# Reading an interface one replacement at a time

The target is the TPR end-of-group domain-containing protein from Ralstonia, and the binder is a 63-residue minibinder.

Target sequence: MFDDAIAEMQTAVTLSGRSTEALTGLAQTYAAADMRAAMQQIVDALENTSEKHYVHPYNMARVFGSLGDQEQTFGWLEKAYDEHSPDFIELRTEPTFDSVRSDPRFSALLSRVGFNQI

Starting binder sequence: SSYSAAEEFILELLVQFDAENIYKIVKKHMKKGIFSDEFKIELKKLAKENPGHKVLKRLAKLI

Folding the sequences together gives this model.
């Protein structure tokens, strides 16, 4: 998905005559992709230790939500749900999940935790 | 705070976990310039507040 976004932004830069807006968008896309790679490398490093207490599923979901990574976001949200995280009281309003609110899995999760039943 | 949720999480991990593999990952990505000035300021502050922490000290010297 990021490779496709990079290609689209490179095309936009070319078609726009290298506008400041297009160049800024390309730089932001590259920065987001590299931050996601860094986070994945850190998660992999943590999984290779016995110190699992450093990984909080709800907070990991917030991190990947802020990075626009829908699959990682829902993977971590399901783990937080299975662990009965008290942080779910904030799920509906948490801004880091703005990138995934339109995904049917988000409204399904809200229903499972009781927000949509009110 | 001006730094992102990902940067906040990394700072928390660095404080809690003084490990060479985390140092190498953070160092590599600091060389690529993805971390904000606010992140670097907080990293230096944490290194001063935790003088026995090897990874924080080494990362702060790279800034």

Every structure and every outcome below is computed, and nothing here was measured in a laboratory.

1. The starting design is the current lead. In helix 1 of the binder, E7->T swaps an acid for a small polar residue, and in the loop after it, F17->R swaps an aromatic ring for a positive charge. What happens to binding? Prediction: the modelled interaction gets weaker, and the lead stays as it was. In the lead, E7 lies against the target's M35, and F17 covers the target's E51 and Y54. The mutant has no reliable modelled placement, so its new contacts are unknown. Losing the ring of F17 may cost nonpolar contact, but the two replacements are not separated.

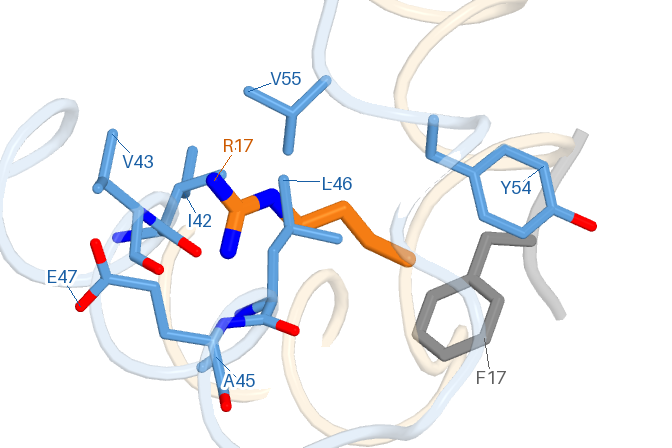
Binder F17R laid onto the earlier pose, old side chain gray and new one orange, near target residues L46, Y54 and V55 in blue. In every panel, a dashed line is a polar contact in that particular model; the text goes by what most predictions agree on, which may be fewer bonds.

2. Take the same lead and make three replacements: F9->L and L13->M in helix 1, and I34->K in the loop after helix 2. Does the binder gain or lose? Prediction: it is predicted to bind worse. F9 had touched the target's M39, M60 and V63, L13 its L46, and I34 its D34 and M35. None of the new contacts can be read with confidence. Lysine brings a charge to a spot where I34 offered a nonpolar surface to M35, a likely cost, though the other two replacements may share the blame.

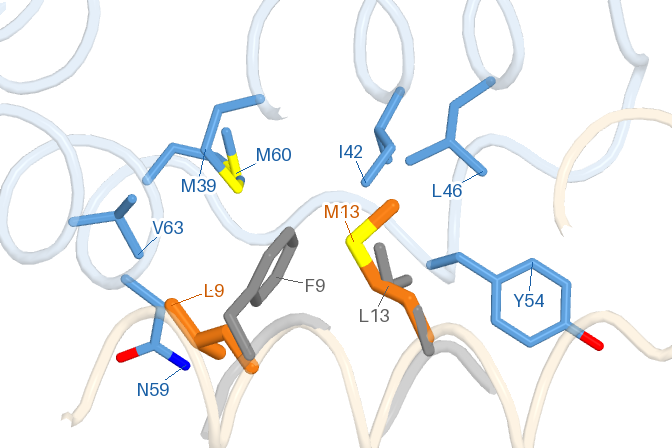
Binder F9L and L13M laid onto the earlier pose, near target residues M39, L46, M60 and V63.

3. What if the same two helix 1 positions take polar side chains, F9->H and L13->K? Prediction: computed binding goes down by a large margin. The lead's F9 and L13 both face nonpolar target side chains, M39, M60 and V63 for the first and L46 for the second. The model finds no dependable position for the mutant. Histidine and lysine are probably too polar for these greasy surroundings.

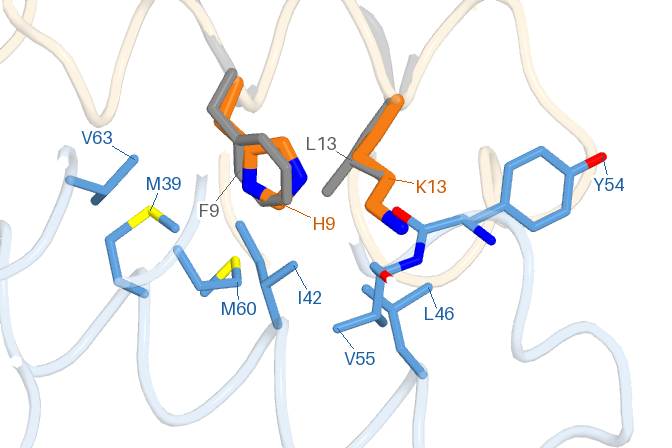
Binder F9H and L13K laid onto the earlier pose, near target residues M39, L46, M60 and V63.

4. Now A5->V enlarges a small residue near the start of helix 1, while F17->Y adds a hydroxyl to the loop's aromatic ring. How does this pair fare? Prediction: it is strongly disfavored by the calculation. A5 only grazes the target's V63 and S66 in the lead, and F17 rests on E51 and Y54. Both replacements look mild, the mutant's pose is uncertain, and the contacts do not explain so large a drop.

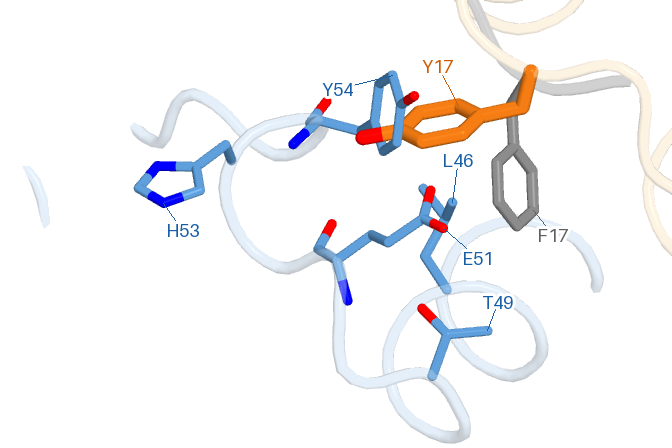
Binder F17Y laid onto the earlier pose, near target residues L46, E51, H53 and Y54.

5. Two neighbors in helix 1 change together: A5->G trims a side chain to nothing, and A6->D installs an acid. Better or worse? Prediction: the mutant is predicted to bind worse. A6 sits against the target's M35 and M39, while A5 makes only light contact with V63 and S66. No trustworthy new contacts emerge. A negative charge facing two methionines is a plausible reason, but A5->G could contribute too.

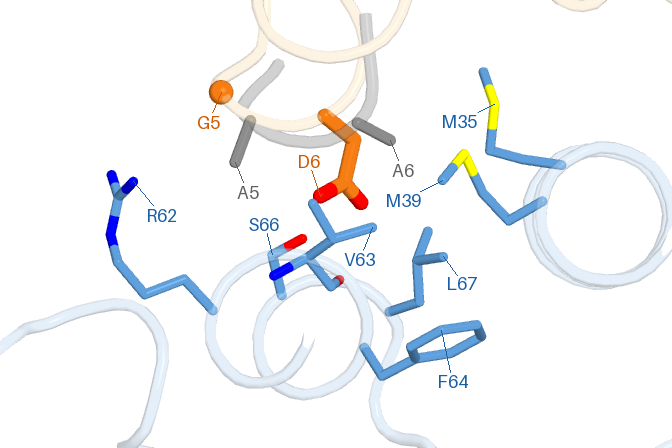
Binder A5G and A6D laid onto the earlier pose, near target residues M35, M39, V63 and S66.

6. Suppose position 6 receives a positive charge instead, A6->K, alongside E7->Q, which removes the charge next door. What does the model say? Prediction: this is disfavored by the calculation. A6 had met the target's M35 and M39, and E7 had met M35 as well. The mutant's own contacts remain unresolved. A long, charged lysine probably suits the methionines less well than a small alanine, although E7->Q is not tested separately.

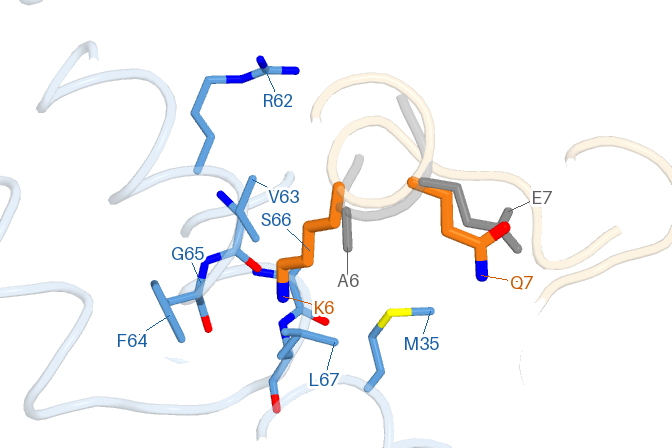
Binder A6K and E7Q laid onto the earlier pose, near target residues M35, V63 and S66.

7. Three replacements fall in or just after helix 2: H29->D, K32->L and I34->F. Where does binding go? Prediction: computed binding drops sharply. In the lead, H29 touches the target's A37 and A38 and hydrogen-bonds to Q41, K32 comes just within reach of D34, and I34 covers D34 and M35. The mutant does not dock in a clear way. Adding an acid and removing a lysine both make the binder more negative near the target's acidic D34, which may hurt; the share due to I34->F is unknown.

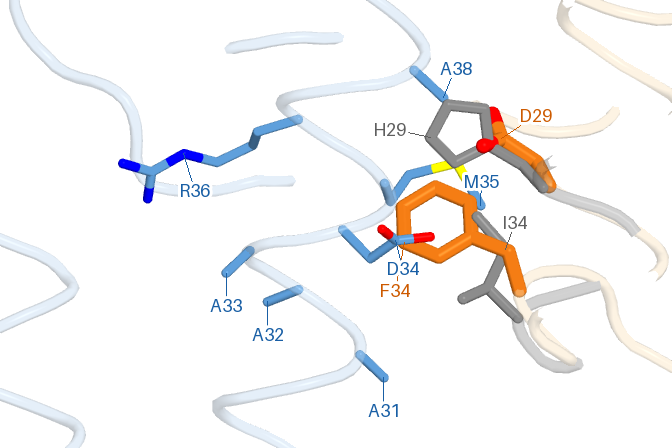
Binder H29D and I34F laid onto the earlier pose, near target residues A31, D34, M35 and A38.

8. What follows from two conservative changes, I34->L in the loop after helix 2 and I63->V at the chain's end? Prediction: the modelled interaction gets stronger, and both replacements are carried into the current lead. L34 keeps the contacts I34 had with the target's D34 and M35, and residue 63 has no steady contact before or after. The contact list therefore does not explain the gain, or say which replacement earns it.

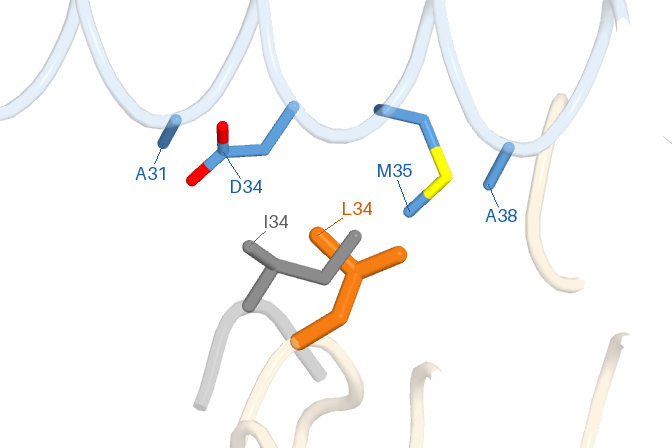
Binder I34L near target residues A31, D34, M35 and A38.

9. A single replacement in helix 1, A6->S, adds one hydroxyl. Does it matter? Prediction: binding is computed to be essentially unchanged, so the lead keeps A6. Serine touches the same target residues, M35 and M39, as alanine did, and the binder's F17 additionally reaches L46. Serine is nearly as small as alanine, which probably explains why it is tolerated.

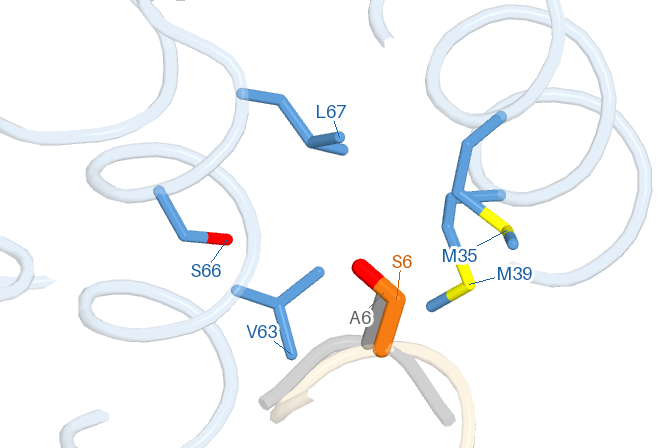
Binder A6S near target residues M35, M39, V63 and S66.

10. Consider three changes at once: E8->L in helix 1, F17->W in the loop after it, and L34->R in the loop after helix 2. What is the effect? Prediction: the mutant is predicted to bind much worse. In the lead, E8 forms a salt bridge with the target's R62, F17 lies on H53, and L34 covers D34 and M35. No replacement contacts can be trusted. Leucine cannot pair with R62's charge, a likely part of the loss, but the three effects are entangled.

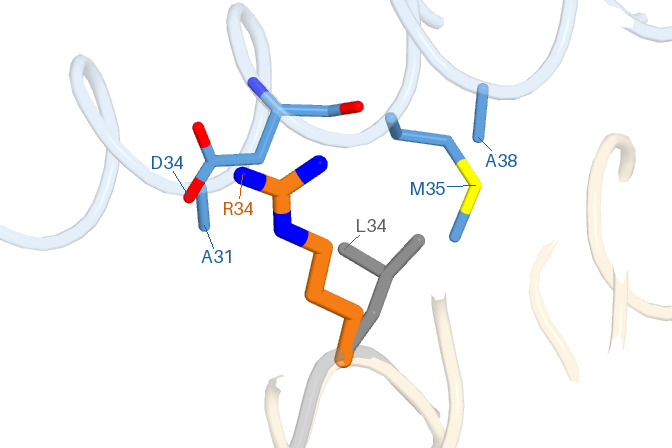
Binder L34R laid onto the earlier pose, near target residues A31, D34, M35 and A38.

11. Next, H29->E places an acid in helix 2 and L34->H places a polar ring in the following loop. Up or down? Prediction: computed binding goes down. H29 had touched the target's A38 and hydrogen-bonded to Q41, and L34 had covered D34 and M35. What the new side chains do is unclear. Glutamate adds negative charge near the acidic D34, a reasonable suspect, with L34->H possibly adding to the harm.

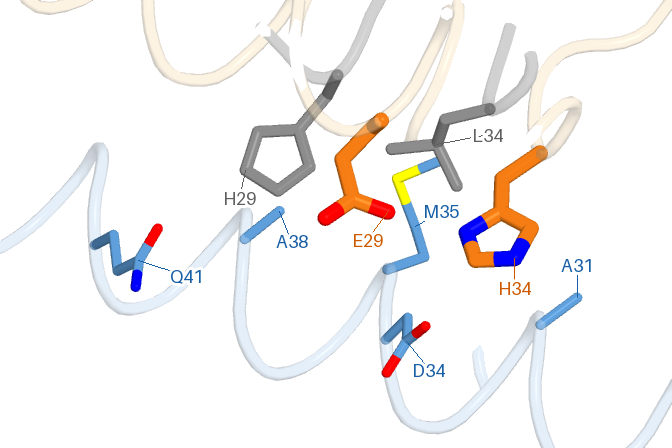
Binder H29E and L34H near target residues D34, M35, A38 and Q41.

12. Return to helix 1 with two branched nonpolar residues, F9->V and L13->I. How do they do? Prediction: the pair is favored by the calculation, and both join the current lead. V9 gives up F9's contacts with the target's M39 and M60, keeps V63 and gains N59. I13 keeps L46 and adds I42, while F17 also reaches L46. Both positions stay nonpolar, which probably helps, but the pair's gain cannot be divided.

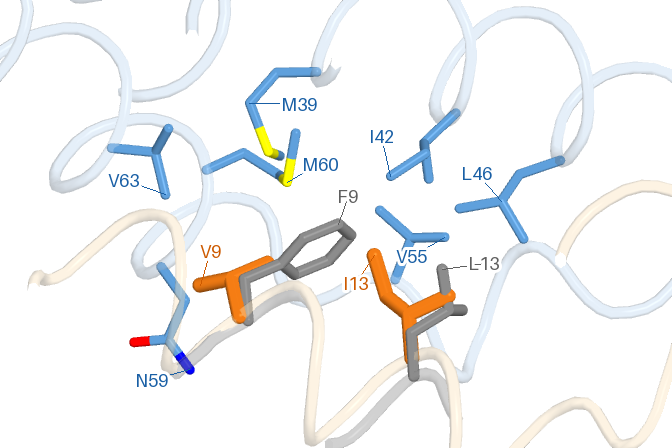
Binder F9V and L13I near target residues M39, I42, L46, N59 and V63.

13. One replacement now stands alone: A5->P, near the start of helix 1. What does proline do? Prediction: it is predicted to bind better, and P5 enters the current lead. A5 only brushed the target's R62, V63 and S66, whereas P5 rests firmly on V63 and S66. The extra nonpolar surface may help. Size alone is not a safe rule, since A5->V, paired with F17->Y, did much worse.

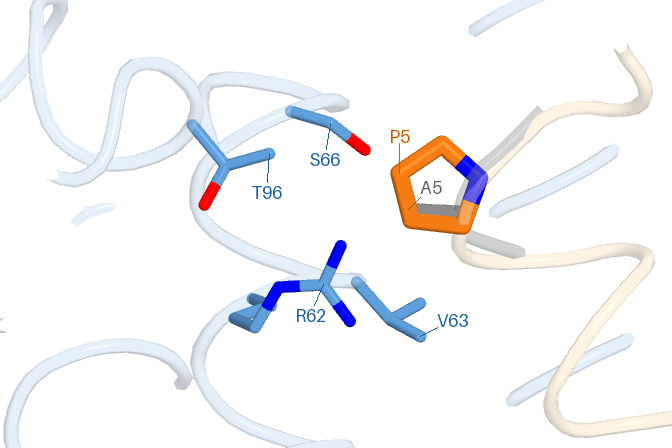
Binder A5P near target residues R62, V63, S66 and T96.

14. In helix 2, K28->I trades a charge for a nonpolar chain, and in the loop beyond, F35->L trades a ring for a smaller one. What results? Prediction: the modelled interaction gets much weaker. K28 merely skims the target's Q41, while F35 sits on M35. The mutant's contacts are not settled. Leucine offers less surface to M35 than phenylalanine, which may matter, but K28->I is not ruled out.

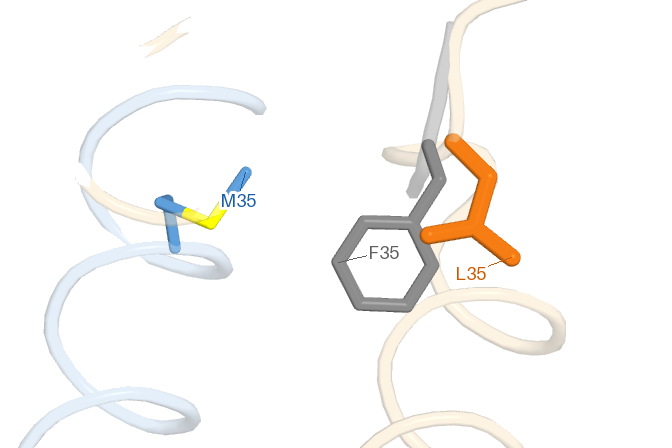
Binder F35L laid onto the earlier pose, near target residue M35.

15. What if polar groups are added at three places, P5->N and A6->N in helix 1 and K28->R in helix 2? Prediction: the mutant is heavily disfavored by the calculation. N5 leaves the target's V63 and S66 and only grazes P95 and T96. N6 keeps M35, loses M39 and hydrogen-bonds to S66, R28 hydrogen-bonds to Q41, and F17 gains V55. The new hydrogen bonds apparently do not repay the lost nonpolar contact.

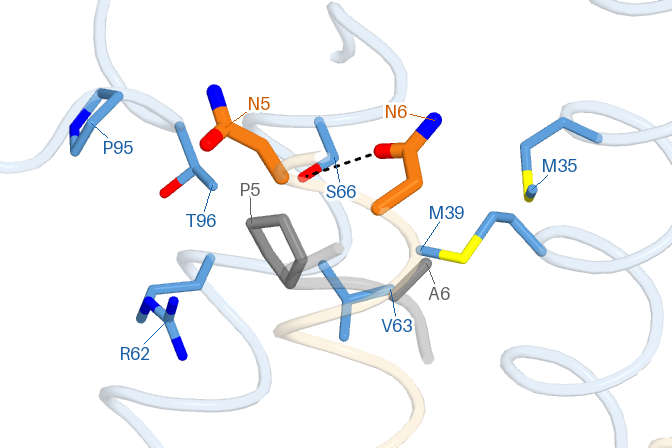
Binder P5N and A6N near target residues M35, M39, V63, S66 and T96.

16. Three more go in together: A19->I in the loop between the helices, H29->R in helix 2 and H53->N in a distant loop. Which way does binding move? Prediction: computed binding goes up, and all three become part of the current lead. R29 keeps H29's contact with the target's A38 and hydrogen bond to Q41, and adds a salt bridge with D34. I19 lightly touches L46; residue 53 makes no steady contact either way. V9 regains M39, I22 gains I42 and I25 gains A38, while A6 loses M39 and Q16's side chain loses a hydrogen bond to the backbone of Y54. Opposite charges at R29 and D34 probably help, though the trio is not separated.

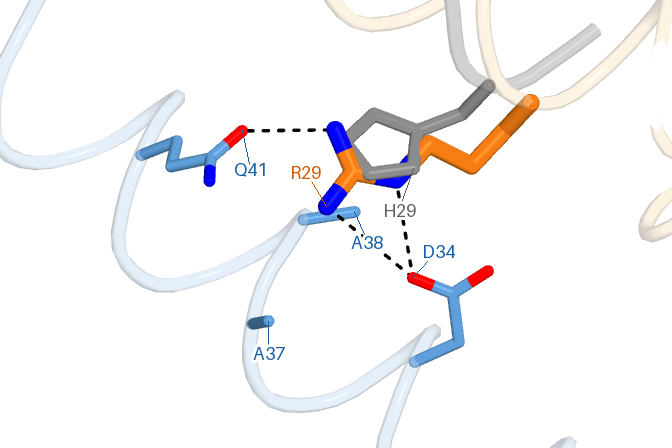
Binder H29R near target residues D34, A37, A38 and Q41.

17. Finally for helix 1, E8->K reverses a charge on its own. What then? Prediction: the mutant is predicted to bind much worse, and E8 stays. E8 had a salt bridge with the target's R62; K8 puts a like charge close to it. E12 picks up a salt bridge with R62, but P5 loses V63 and S66, and I13 loses L46. Repulsion between K8 and R62 is the likely cause.

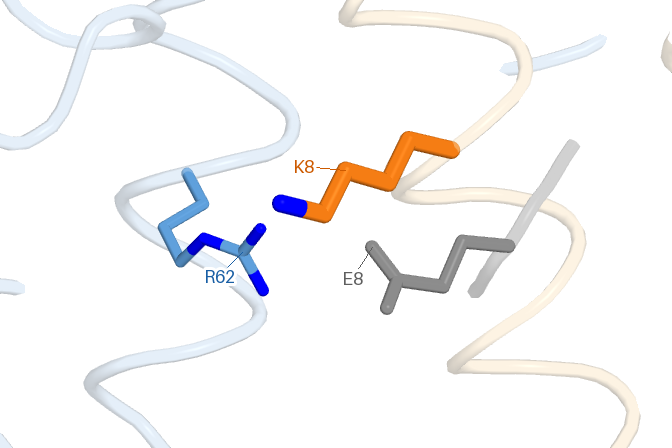
Binder E8K near target residue R62.

The best design overall is therefore the lead from mutant 16, predicted to bind far better than the start. It carries A5->P, F9->V, L13->I, A19->I, H29->R, I34->L, H53->N and I63->V.

Final binder sequence: SSYSPAEEVILEILVQFDIENIYKIVKKRMKKGLFSDEFKIELKKLAKENPGNKVLKRLAKLV

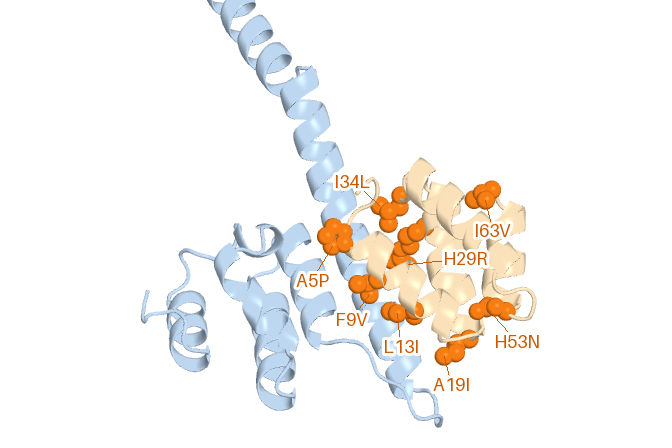
The whole final complex, target pale blue and binder pale orange, with the side chains that differ from the start as orange spheres.

What does this target want from a binder? The predictions favor a nonpolar face along helix 1. V9, I10 and I13 cover the target's M39, I42, L46, N59 and V63, and polar replacements at 9 and 13 fared badly as a pair. I22 and I25 extend that face from helix 2, though neither was ever replaced. Position 5 favors proline, shown by itself. Position 6 wants something small: alanine and serine score alike, while aspartate, lysine and asparagine appear only in losing combinations.

Charge matters at the edges. Position 8 should be acidic to pair with the target's R62, and E8->K alone is enough to spoil the prediction. Around the target's D34, a positive charge looks useful: R29 and K32 both form salt bridges with it in the final model, and acids at 29 occur only in weaker mutants. Yet positive charge is no cure-all there, as lysine or arginine at 34 appears only in losing groups. Leucine is the favored choice at 34, and F35 is best kept against M35.

F17 is also worth keeping, since arginine, tyrosine and tryptophan all sat in losing mutants, though none was tried alone. Above all, avoid burying charge against the target's methionines, and avoid giving up nonpolar contact for a few new hydrogen bonds.